Substitutions in a nanobody against a Sphingobacterium helix-turn-helix protein

The surface covered by this nanobody spanned several helices and adjoining loops of an HTH cro/C1-type domain-containing protein from Sphingobacterium. It offered leucines and phenylalanines for hydrophobic packing, several charged side chains, and backbone groups free to form hydrogen bonds. All structures here were computer models, and each effect on binding was predicted from them rather than measured.

The target sequence, possibly a single domain of the protein: MKSQISTKDLRHLRSKLPHGSIKKIAEDLSLDQSTISKVLSGDFFNEAVIDAAIRIVEERNSKIENWKNRMSNL

The starting nanobody: QVQLVETGGGLVQAGGSLRLSCAASGRTISDAGVAWFRQAPGTEREFVALINTKGTTIYADSVKGRFVISRDNDKNMAYLQMNSLKSEDTAIYYCGAIGFRNESSGRFDGIEIYWGQGTQVTVSS

Modelled complex:
Amino acid sequence: MKSQISTKDLRHLRSKLPHGSIKKIAEDLSLDQSTISKVLSGDFFNEAVIDAAIRIVEERNSKIENWKNRMSNL
Amino acid sequence: QVQLVETGGGLVQAGGSLRLSCAASGRTISDAGVAWFRQAPGTEREFVALINTKGTTIYADSVKGRFVISRDNDKNMAYLQMNSLKSEDTAIYYCGAIGFRNESSGRFDGIEIYWGQGTQVTVSS
């Protein structure tokens, strides 16, 4: 589980996060933003932070795919 | 030094309901978020639900509309009401607490999640 998330994977995940994601995750999980940053840098392991970040990226990707599908049907 | 104990698991038929409890001791959870994760054999632990210190709830898509997370800070408890259970909900369910704060400074004194031992939920067809 933890061994499946490398620092390289975390850098990739962080690069995919929209602006404001760290603040949103901090608010949702009742943590501060520096804590979220430390987890996303690999300094600490927190599954809830990692899951929240992945879900933000997945939701954005799903929205983009939906928009593409809608545009192709015009 | 916080300890979490999950209870309420068991065998239930598909379409049925169970209520899981997460009892915390050693520290009050009023300053912490509480999350439920689950793990089925041969899979990675996956997020189920979270309730933050202000009562905001977040659910995985797979359980949204069927599961309800809640907390009772006075009893140092959190709960997961699971309705309309399906065979794919079969797993060991873990509660975890995150983000305990130091009362004097207001700073977090633990970033990693304190997990319980888990409780088995088995949904039969």
């Amino acid at each position: 589980m933890k061994s499946q998330i490398s620092t390289k994977d975390l850098r990739h995940l962080r690069s995919k996060l929209p602006h404001g994601s760290i603040k949103k995750i901090a608010e949702d999980l009742s943590l501060d933003q520096s804590t979220i940053s430390k987890v996303l840098s690999g300094d600490f392991f927190n599954e809830a932070v990692i899951d929240a970040a992945i879900r933000i990226v997945e939701e954005r990707n799903s929205k983009i795919e939906n928009w593409k599908n809608r545009m192709s049907n015009l | 030094q916080v300890q979490l104990v999950e209870t309420g698991g068991g065998l239930v038929q598909a379409g049925g309901s169970l209520r899981l409890s997460c009892a915390a001791s050693g520290r009050t959870i009023s300053d912490a978020g509480v999350a439920w994760f689950r793990q089925a054999p041969g899979t990675e632990r996956e997020f189920v639900a979270l309730i933050n210190t202000k009562g905001t709830t977040i659910y995985a898509d797979s359980v949204k509309g069927r599961f309800v997370i809640s907390r009772d800070n006075d009893k140092n408890m959190a709960y997961l009401q699971m309705n309309s259970l399906k065979s794919e909900d079969t797993a060991i369910y873990y509660c975890g607490a995150i983000g305990f704060r130091n009362e004097s400074s207001g700073r977090f004194d633990g970033i990693e999640i304190y997990w319980g031992q888990g409780t088995q939920v088995t949904v039969s067809s």

Residues are numbered sequentially along each chain, with no antibody numbering scheme. At the start, the binder's CDR2 loop lay along target Glu27 to Ser30, while CDR3 reached from target Leu29 and Leu31 across to Phe44 through Ala48. The framework also took part, with Phe37, Arg45 and Phe47 against the target helix bearing Glu47, Asp51 and Arg55. Each candidate was made from, and compared with, the incumbent, meaning the best design so far.

1. With valine in place of Ile58, Ile98 and Ile113, and lysine in place of Ile111, the first candidate was predicted to bind more weakly. In CDR3, Ile111 had rested against target Thr35 and Phe44, a setting that may suit a charged side chain poorly, while each valine shortened a contacting residue. The candidate could not be placed reliably on the target, so its own contacts were unknown.

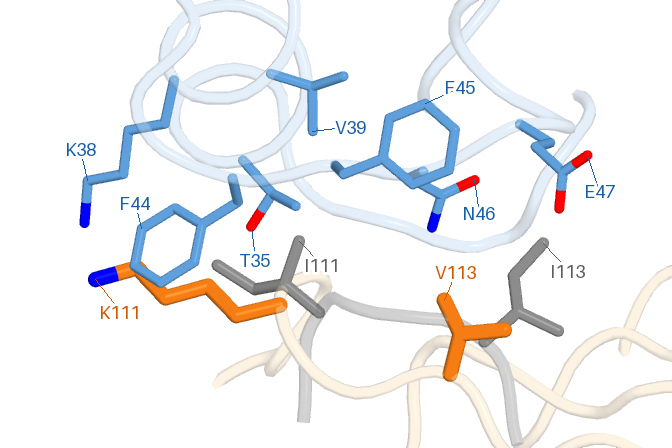
Lysine in place of Ile111 and valine in place of Ile113 are overlaid on the incumbent's pose near target Thr35, Phe44 and Asn46, with old side chains gray, new ones orange and target residues blue. Only one of the repeated predictions is pictured each time, with dashes for its possible hydrogen bonds; the text counts only contacts that most of the models share.

2. Isoleucine in place of Leu50, histidine in place of Thr53, lysine in place of Ile98 and tyrosine in place of Phe108 came out behind in the prediction. Leu50 in CDR2 and Ile98 in CDR3 had both leaned on target Leu29. No dependable pose emerged, but bringing a charge into that hydrophobic contact was one plausible cost.

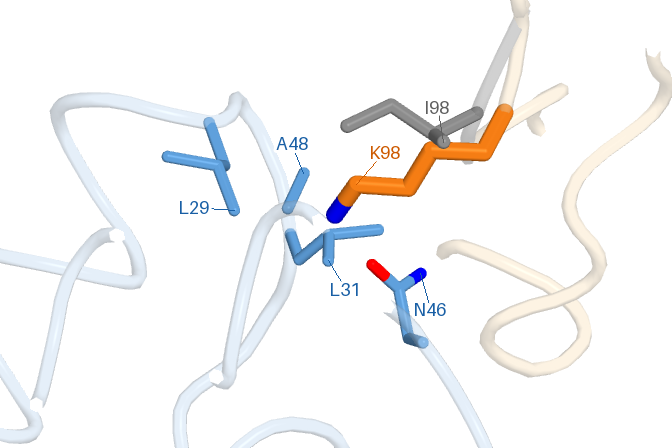
Lysine in place of Ile98 is overlaid on the incumbent's pose beside target Leu29 and Leu31.

3. A candidate with glutamine in place of Thr53 and leucine in place of Ile98 was predicted to bind worse. Thr53 in CDR2 had hydrogen-bonded to target Ser30 through both backbone and side chain. Glutamine may have been too long for that close pairing, or leucine the wrong shape for target Leu29, though the model was too uncertain to tell.

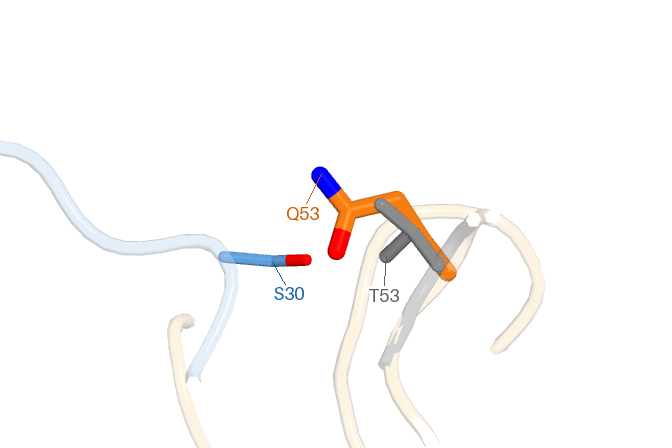
Glutamine in place of Thr53 is shown on the incumbent's pose with target Ser30.

4. Histidine in place of Leu50, Ile58 and Phe108, together with serine in place of Thr53, gave weaker predicted binding. The three hydrophobic residues had covered target Asp28, Leu29, Leu31 and Asp32 between them. The more polar histidines perhaps packed less well, although their positions could not be established.

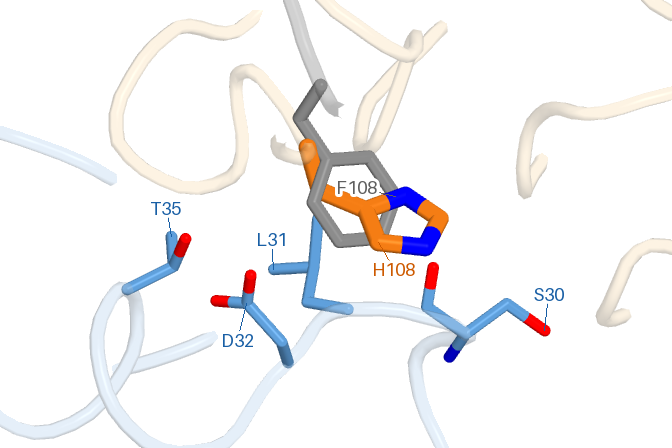
Histidine in place of Phe108 is overlaid on the incumbent's pose near target Leu31 and Asp32.

5. The candidate carrying phenylalanine in place of Thr53, valine in place of Ile98 and Gly99, and threonine in place of Ile111 fell behind in the prediction. It gave up the hydroxyl that had bonded to target Ser30 and added bulk where Gly99 had grazed target Leu31. Either could have hurt, and no reliable pose was available to distinguish them.

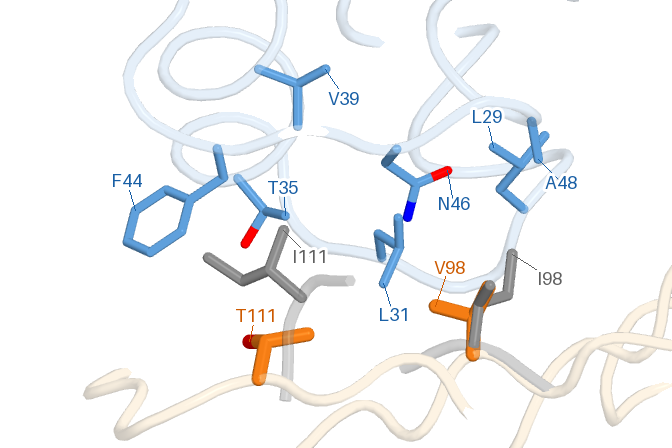
Threonine in place of Ile111 and valine in place of Ile98 appear on the incumbent's pose with target Leu29, Thr35 and Phe44.

6. With threonine in place of Asp31 and lysine in place of Thr56, the nanobody was predicted to bind more tightly. Thr56 in CDR2 had made no lasting contact, whereas the longer, positive Lys56 formed a salt bridge with target Asp28, despite the like charge of target Lys24 nearby. Binder position 31, in CDR1, had no steady contact before or after. The bridge was therefore the likelier cause, though neither substitution was tested alone. Both were carried forward in the new incumbent.

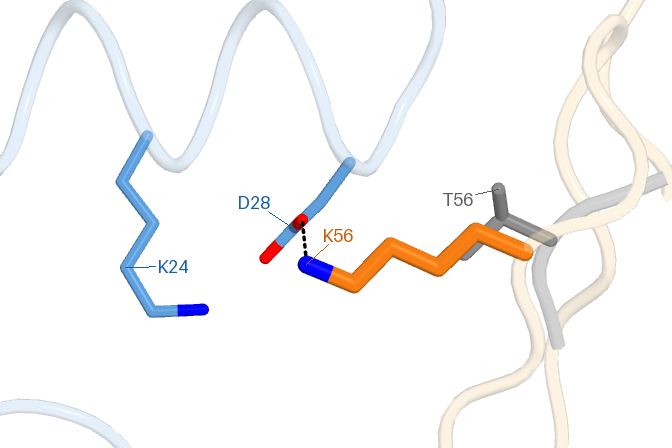
Lysine in place of Thr56 is shown with target Lys24 and Asp28.

7. Glutamine in place of Asn52, valine in place of Ile58, leucine in place of Ile98 and tyrosine in place of Phe108 came out far behind in the prediction. Asn52 in CDR2 had hydrogen-bonded to the target backbone at Glu27 and Asp28. Such bonds depend on exact reach, so even one extra methylene might have upset them. Although every substitution looked conservative, the combination had no trustworthy pose.

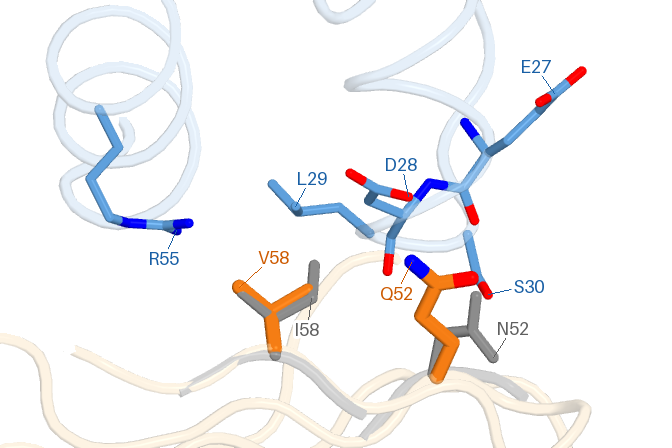
Glutamine in place of Asn52 and valine in place of Ile58 are overlaid on the incumbent's pose near target Glu27 and Asp28.

8. A candidate with proline in place of Ile58, phenylalanine in place of Gly99, arginine in place of Glu112 and tryptophan in place of Ile113 was predicted to bind far worse. Ile58 had sat against target Asp28, and Ile113 against target Asn46 and Ala48. The new arrangement was unresolved, but proline may have distorted CDR2 while the large side chains crowded CDR3.

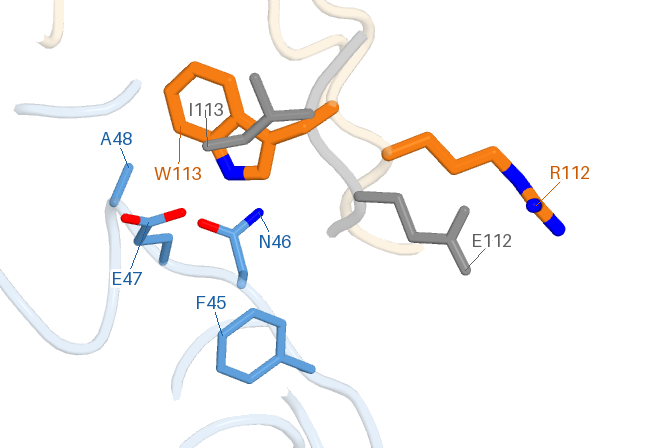
Tryptophan in place of Ile113 and arginine in place of Glu112 appear on the incumbent's pose beside target Phe45 through Ala48.

9. Predicted binding was much weaker with tyrosine in place of Leu50, proline in place of Gly99, alanine in place of Gly110 and threonine in place of Ile111. Tyrosine may not have fitted where Leu50 had met target Leu29, and losing two glycines could have restricted the shapes open to CDR3. The modelling gave no firm placement against which to check either idea.

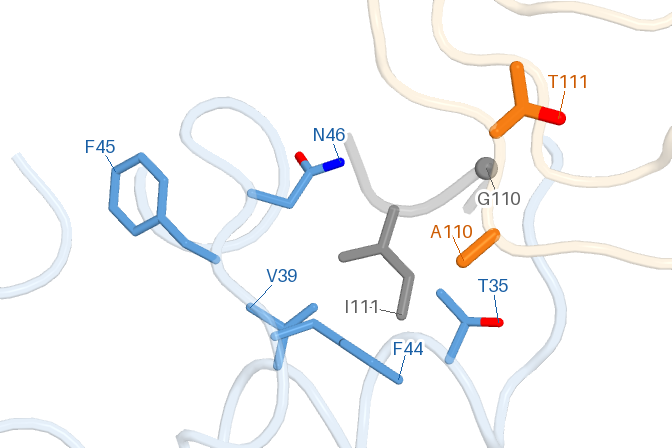
Threonine in place of Ile111 and alanine in place of Gly110 are overlaid on the incumbent's pose near target Thr35, Phe44 and Asn46.

10. Valine in place of Leu50, serine in place of Lys56, leucine in place of Ile58 and asparagine in place of Gly110 left the candidate far behind in the prediction. Its contacts were uncertain, but serine could not have kept the salt bridge to target Asp28. Reshaping the CDR2 side chains that lay on target Asp28 and Leu29 may have compounded that loss.

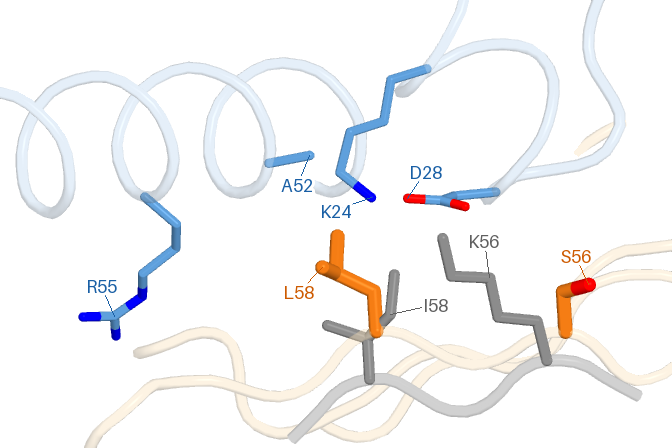
Leucine in place of Ile58 and serine in place of Lys56 are shown with target Lys24, Asp28 and Arg55.

11. With tyrosine in place of Ile98 and methionine in place of Gly99, the nanobody was predicted to bind far more weakly. Ile98 had pressed against target Leu31, which Gly99 only brushed. Enlarging two adjacent CDR3 residues at once may have overfilled that space, though no convincing pose showed whether one or both were responsible.

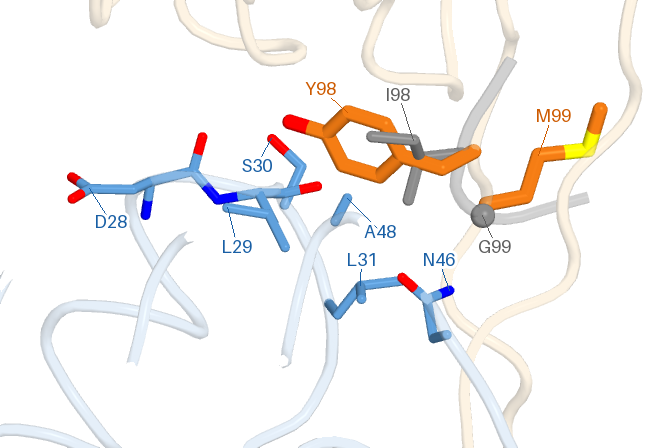
Tyrosine in place of Ile98 and methionine in place of Gly99 appear on the incumbent's pose near target Leu29 and Leu31.

12. The candidate with glutamine in place of Gly110 and leucine in place of Glu112 was predicted to bind worse. The faint contact between Glu112 and target Phe45 disappeared, neither new CDR3 side chain engaged the target steadily, and the binder shifted position. So small a change in contacts explained little, and an altered loop shape was one possibility.

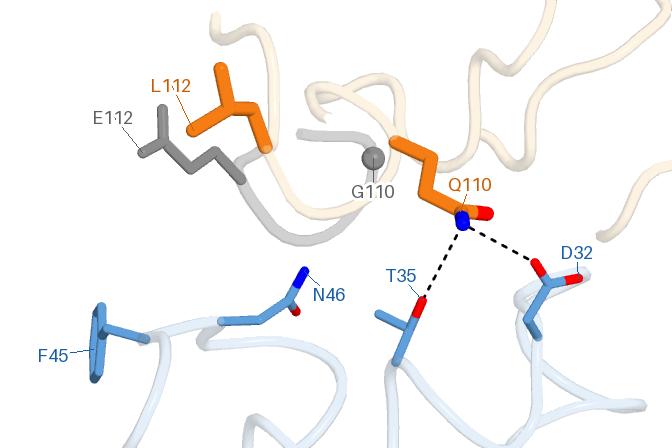
Glutamine in place of Gly110 and leucine in place of Glu112 are shown with target Thr35, Phe45 and Asn46.

13. Threonine in place of Leu50 and glutamine in place of Glu112 came out far behind in the prediction. Leu50 had been seated on target Leu29, whereas Glu112 had only skimmed target Phe45. The complex could not be modelled with confidence, but a smaller, polar residue at the leucine-to-leucine contact seemed the likelier problem.

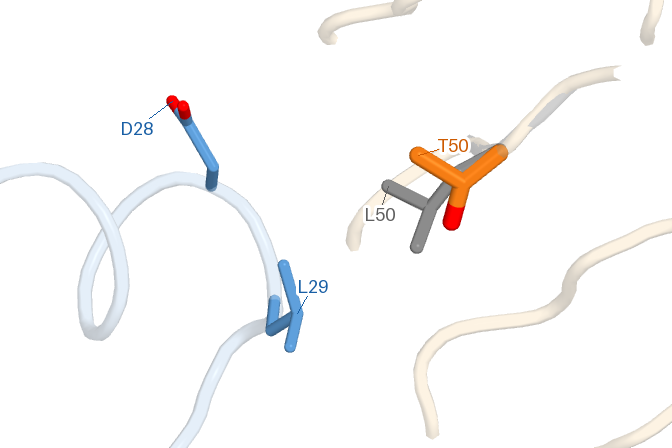
Threonine in place of Leu50 is overlaid on the incumbent's pose beside target Asp28 and Leu29.

14. Tyrosine in place of Ile58 and arginine in place of Ile113 made predicted binding much worse. These isoleucines had lain against target Asp28 and against target Asn46 and Ala48, respectively. An aromatic ring and a long charged chain may have been hard to accommodate there, although the resulting contacts remained unknown.

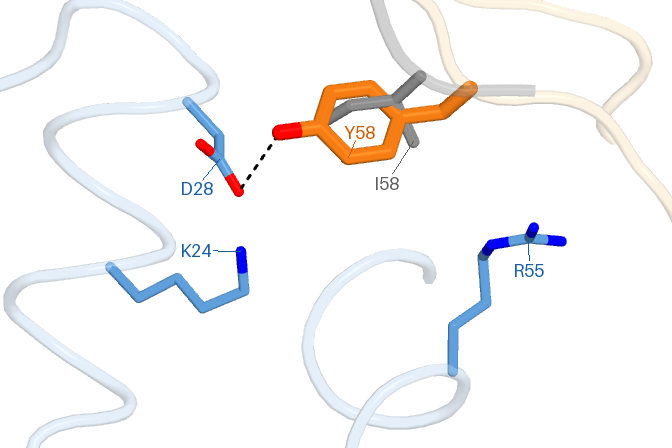
Tyrosine in place of Ile58 is shown with target Lys24, Asp28 and Arg55.

15. A candidate with leucine in place of Ile58 and lysine in place of Arg107 was predicted to bind much more weakly. Arg107 in CDR3 had no persistent target contact, which suggested that the branching of Ile58 mattered where it met target Asp28. With no reliable new pose, however, the contacts did not account for so large a loss.

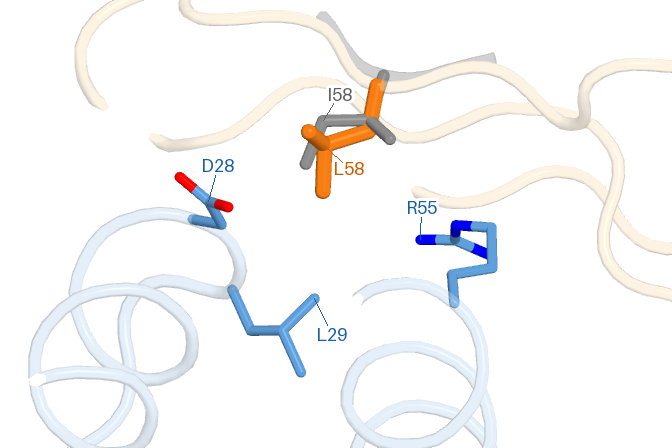
Leucine in place of Ile58 is shown with target Asp28, Leu29 and Arg55.

16. Proline in place of Gly33, tyrosine in place of Ile98, and leucine in place of Phe108 and Glu112 came out ahead in the prediction. Tyr98 kept the contact with target Leu31, lay against target Leu29 and hydrogen-bonded to that residue's backbone, a role suited to a ring tipped with a hydroxyl. Pro33 in CDR1 lightly touched target Leu29 and Ser30, neither new leucine held a contact, and binder Ile113 lost its packing against target Ala48. Tyrosine offered the clearest explanation, though it was not isolated, and its presence here cast suspicion on the methionine in candidate 11. All four substitutions passed into the new incumbent.

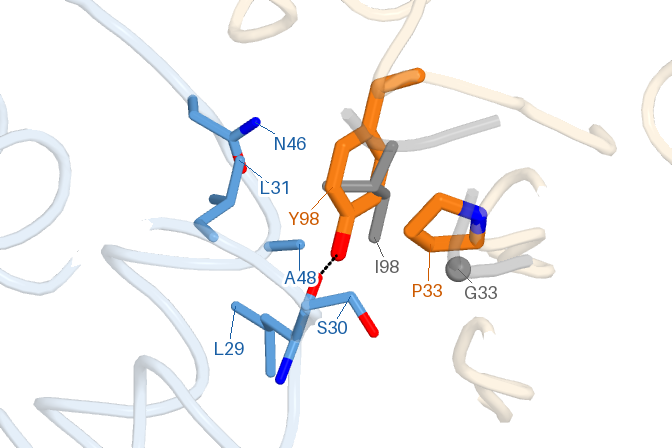
Tyrosine in place of Ile98 and proline in place of Gly33 are shown with target Leu29, Ser30 and Leu31.

17. With threonine in place of Lys56, lysine in place of Ser105, alanine in place of Ile111 and serine in place of Ile113, the nanobody was predicted to bind far worse. It gave up the charge that had paired with target Asp28 and shortened two CDR3 side chains that had touched target Asn46 and its surroundings. No dependable pose emerged, and the effects could not be separated.

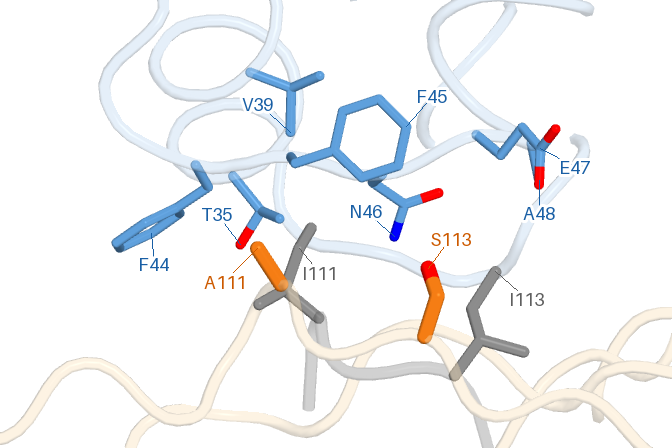
Alanine in place of Ile111 and serine in place of Ile113 are shown with target Phe44, Asn46 and Glu47.

18. The candidate with proline in place of Arg101 and alanine in place of Ile111 was predicted to bind better. Ile111 had touched target Thr35, Val39, Phe44 and Asn46. Alanine kept only the packing against Phe44 and the backbone hydrogen bond to Asn46, while binder Asp109 gained a contact with target Phe44. Binder position 101 had no steady contact before or after. Proline may have stiffened CDR3, or alanine may have let it settle differently, but the contacts alone did not explain the gain. Both substitutions were kept.

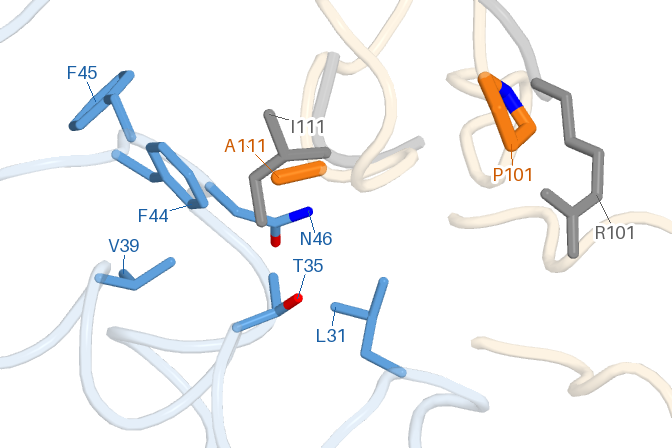
Alanine in place of Ile111 and proline in place of Arg101 are shown with target Thr35, Phe44 and Asn46.

Candidate 18 was the best design overall and was predicted to bind far more tightly than the starting nanobody, through a confidently modelled interface. Its new residues were Thr31, Pro33, Lys56, Tyr98, Pro101, Leu108, Ala111 and Leu112.

Its sequence: QVQLVETGGGLVQAGGSLRLSCAASGRTISTAPVAWFRQAPGTEREFVALINTKGKTIYADSVKGRFVISRDNDKNMAYLQMNSLKSEDTAIYYCGAYGFPNESSGRLDGALIYWGQGTQVTVSS

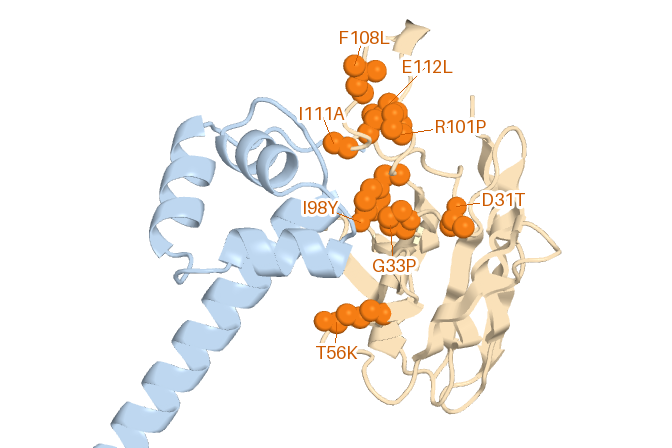
The whole final complex is shown with the target pale blue, the binder pale orange and the side chains that differ from the start as orange spheres.

Because substitutions always came in groups, the preferences at individual positions were inferences. In CDR2, the predictions favored a close match to target Glu27 through Ser30: hydrophobic Leu50 against target Leu29, short polar Asn52 and Thr53 for hydrogen bonds, and positive Lys56 and branched Ile58 at target Asp28. The binder's framework contacts were never varied and remained in place, including aromatic Phe37 and Phe47 and the salt bridge from Arg45 to target Glu47.

In CDR3, the predictions favored tyrosine at 98 to cover target Leu29 and Leu31, glycine beside it at 99, and isoleucine at 113 against target Asn46. A small alanine sufficed at 111, where it touched target Phe44 and kept the backbone bond to target Asn46. The predictions went against every candidate that added bulk at binder position 99, removed the charge of Lys56, or replaced Leu50, Asn52, Thr53, Ile58 or Ile113, even with a close chemical relative.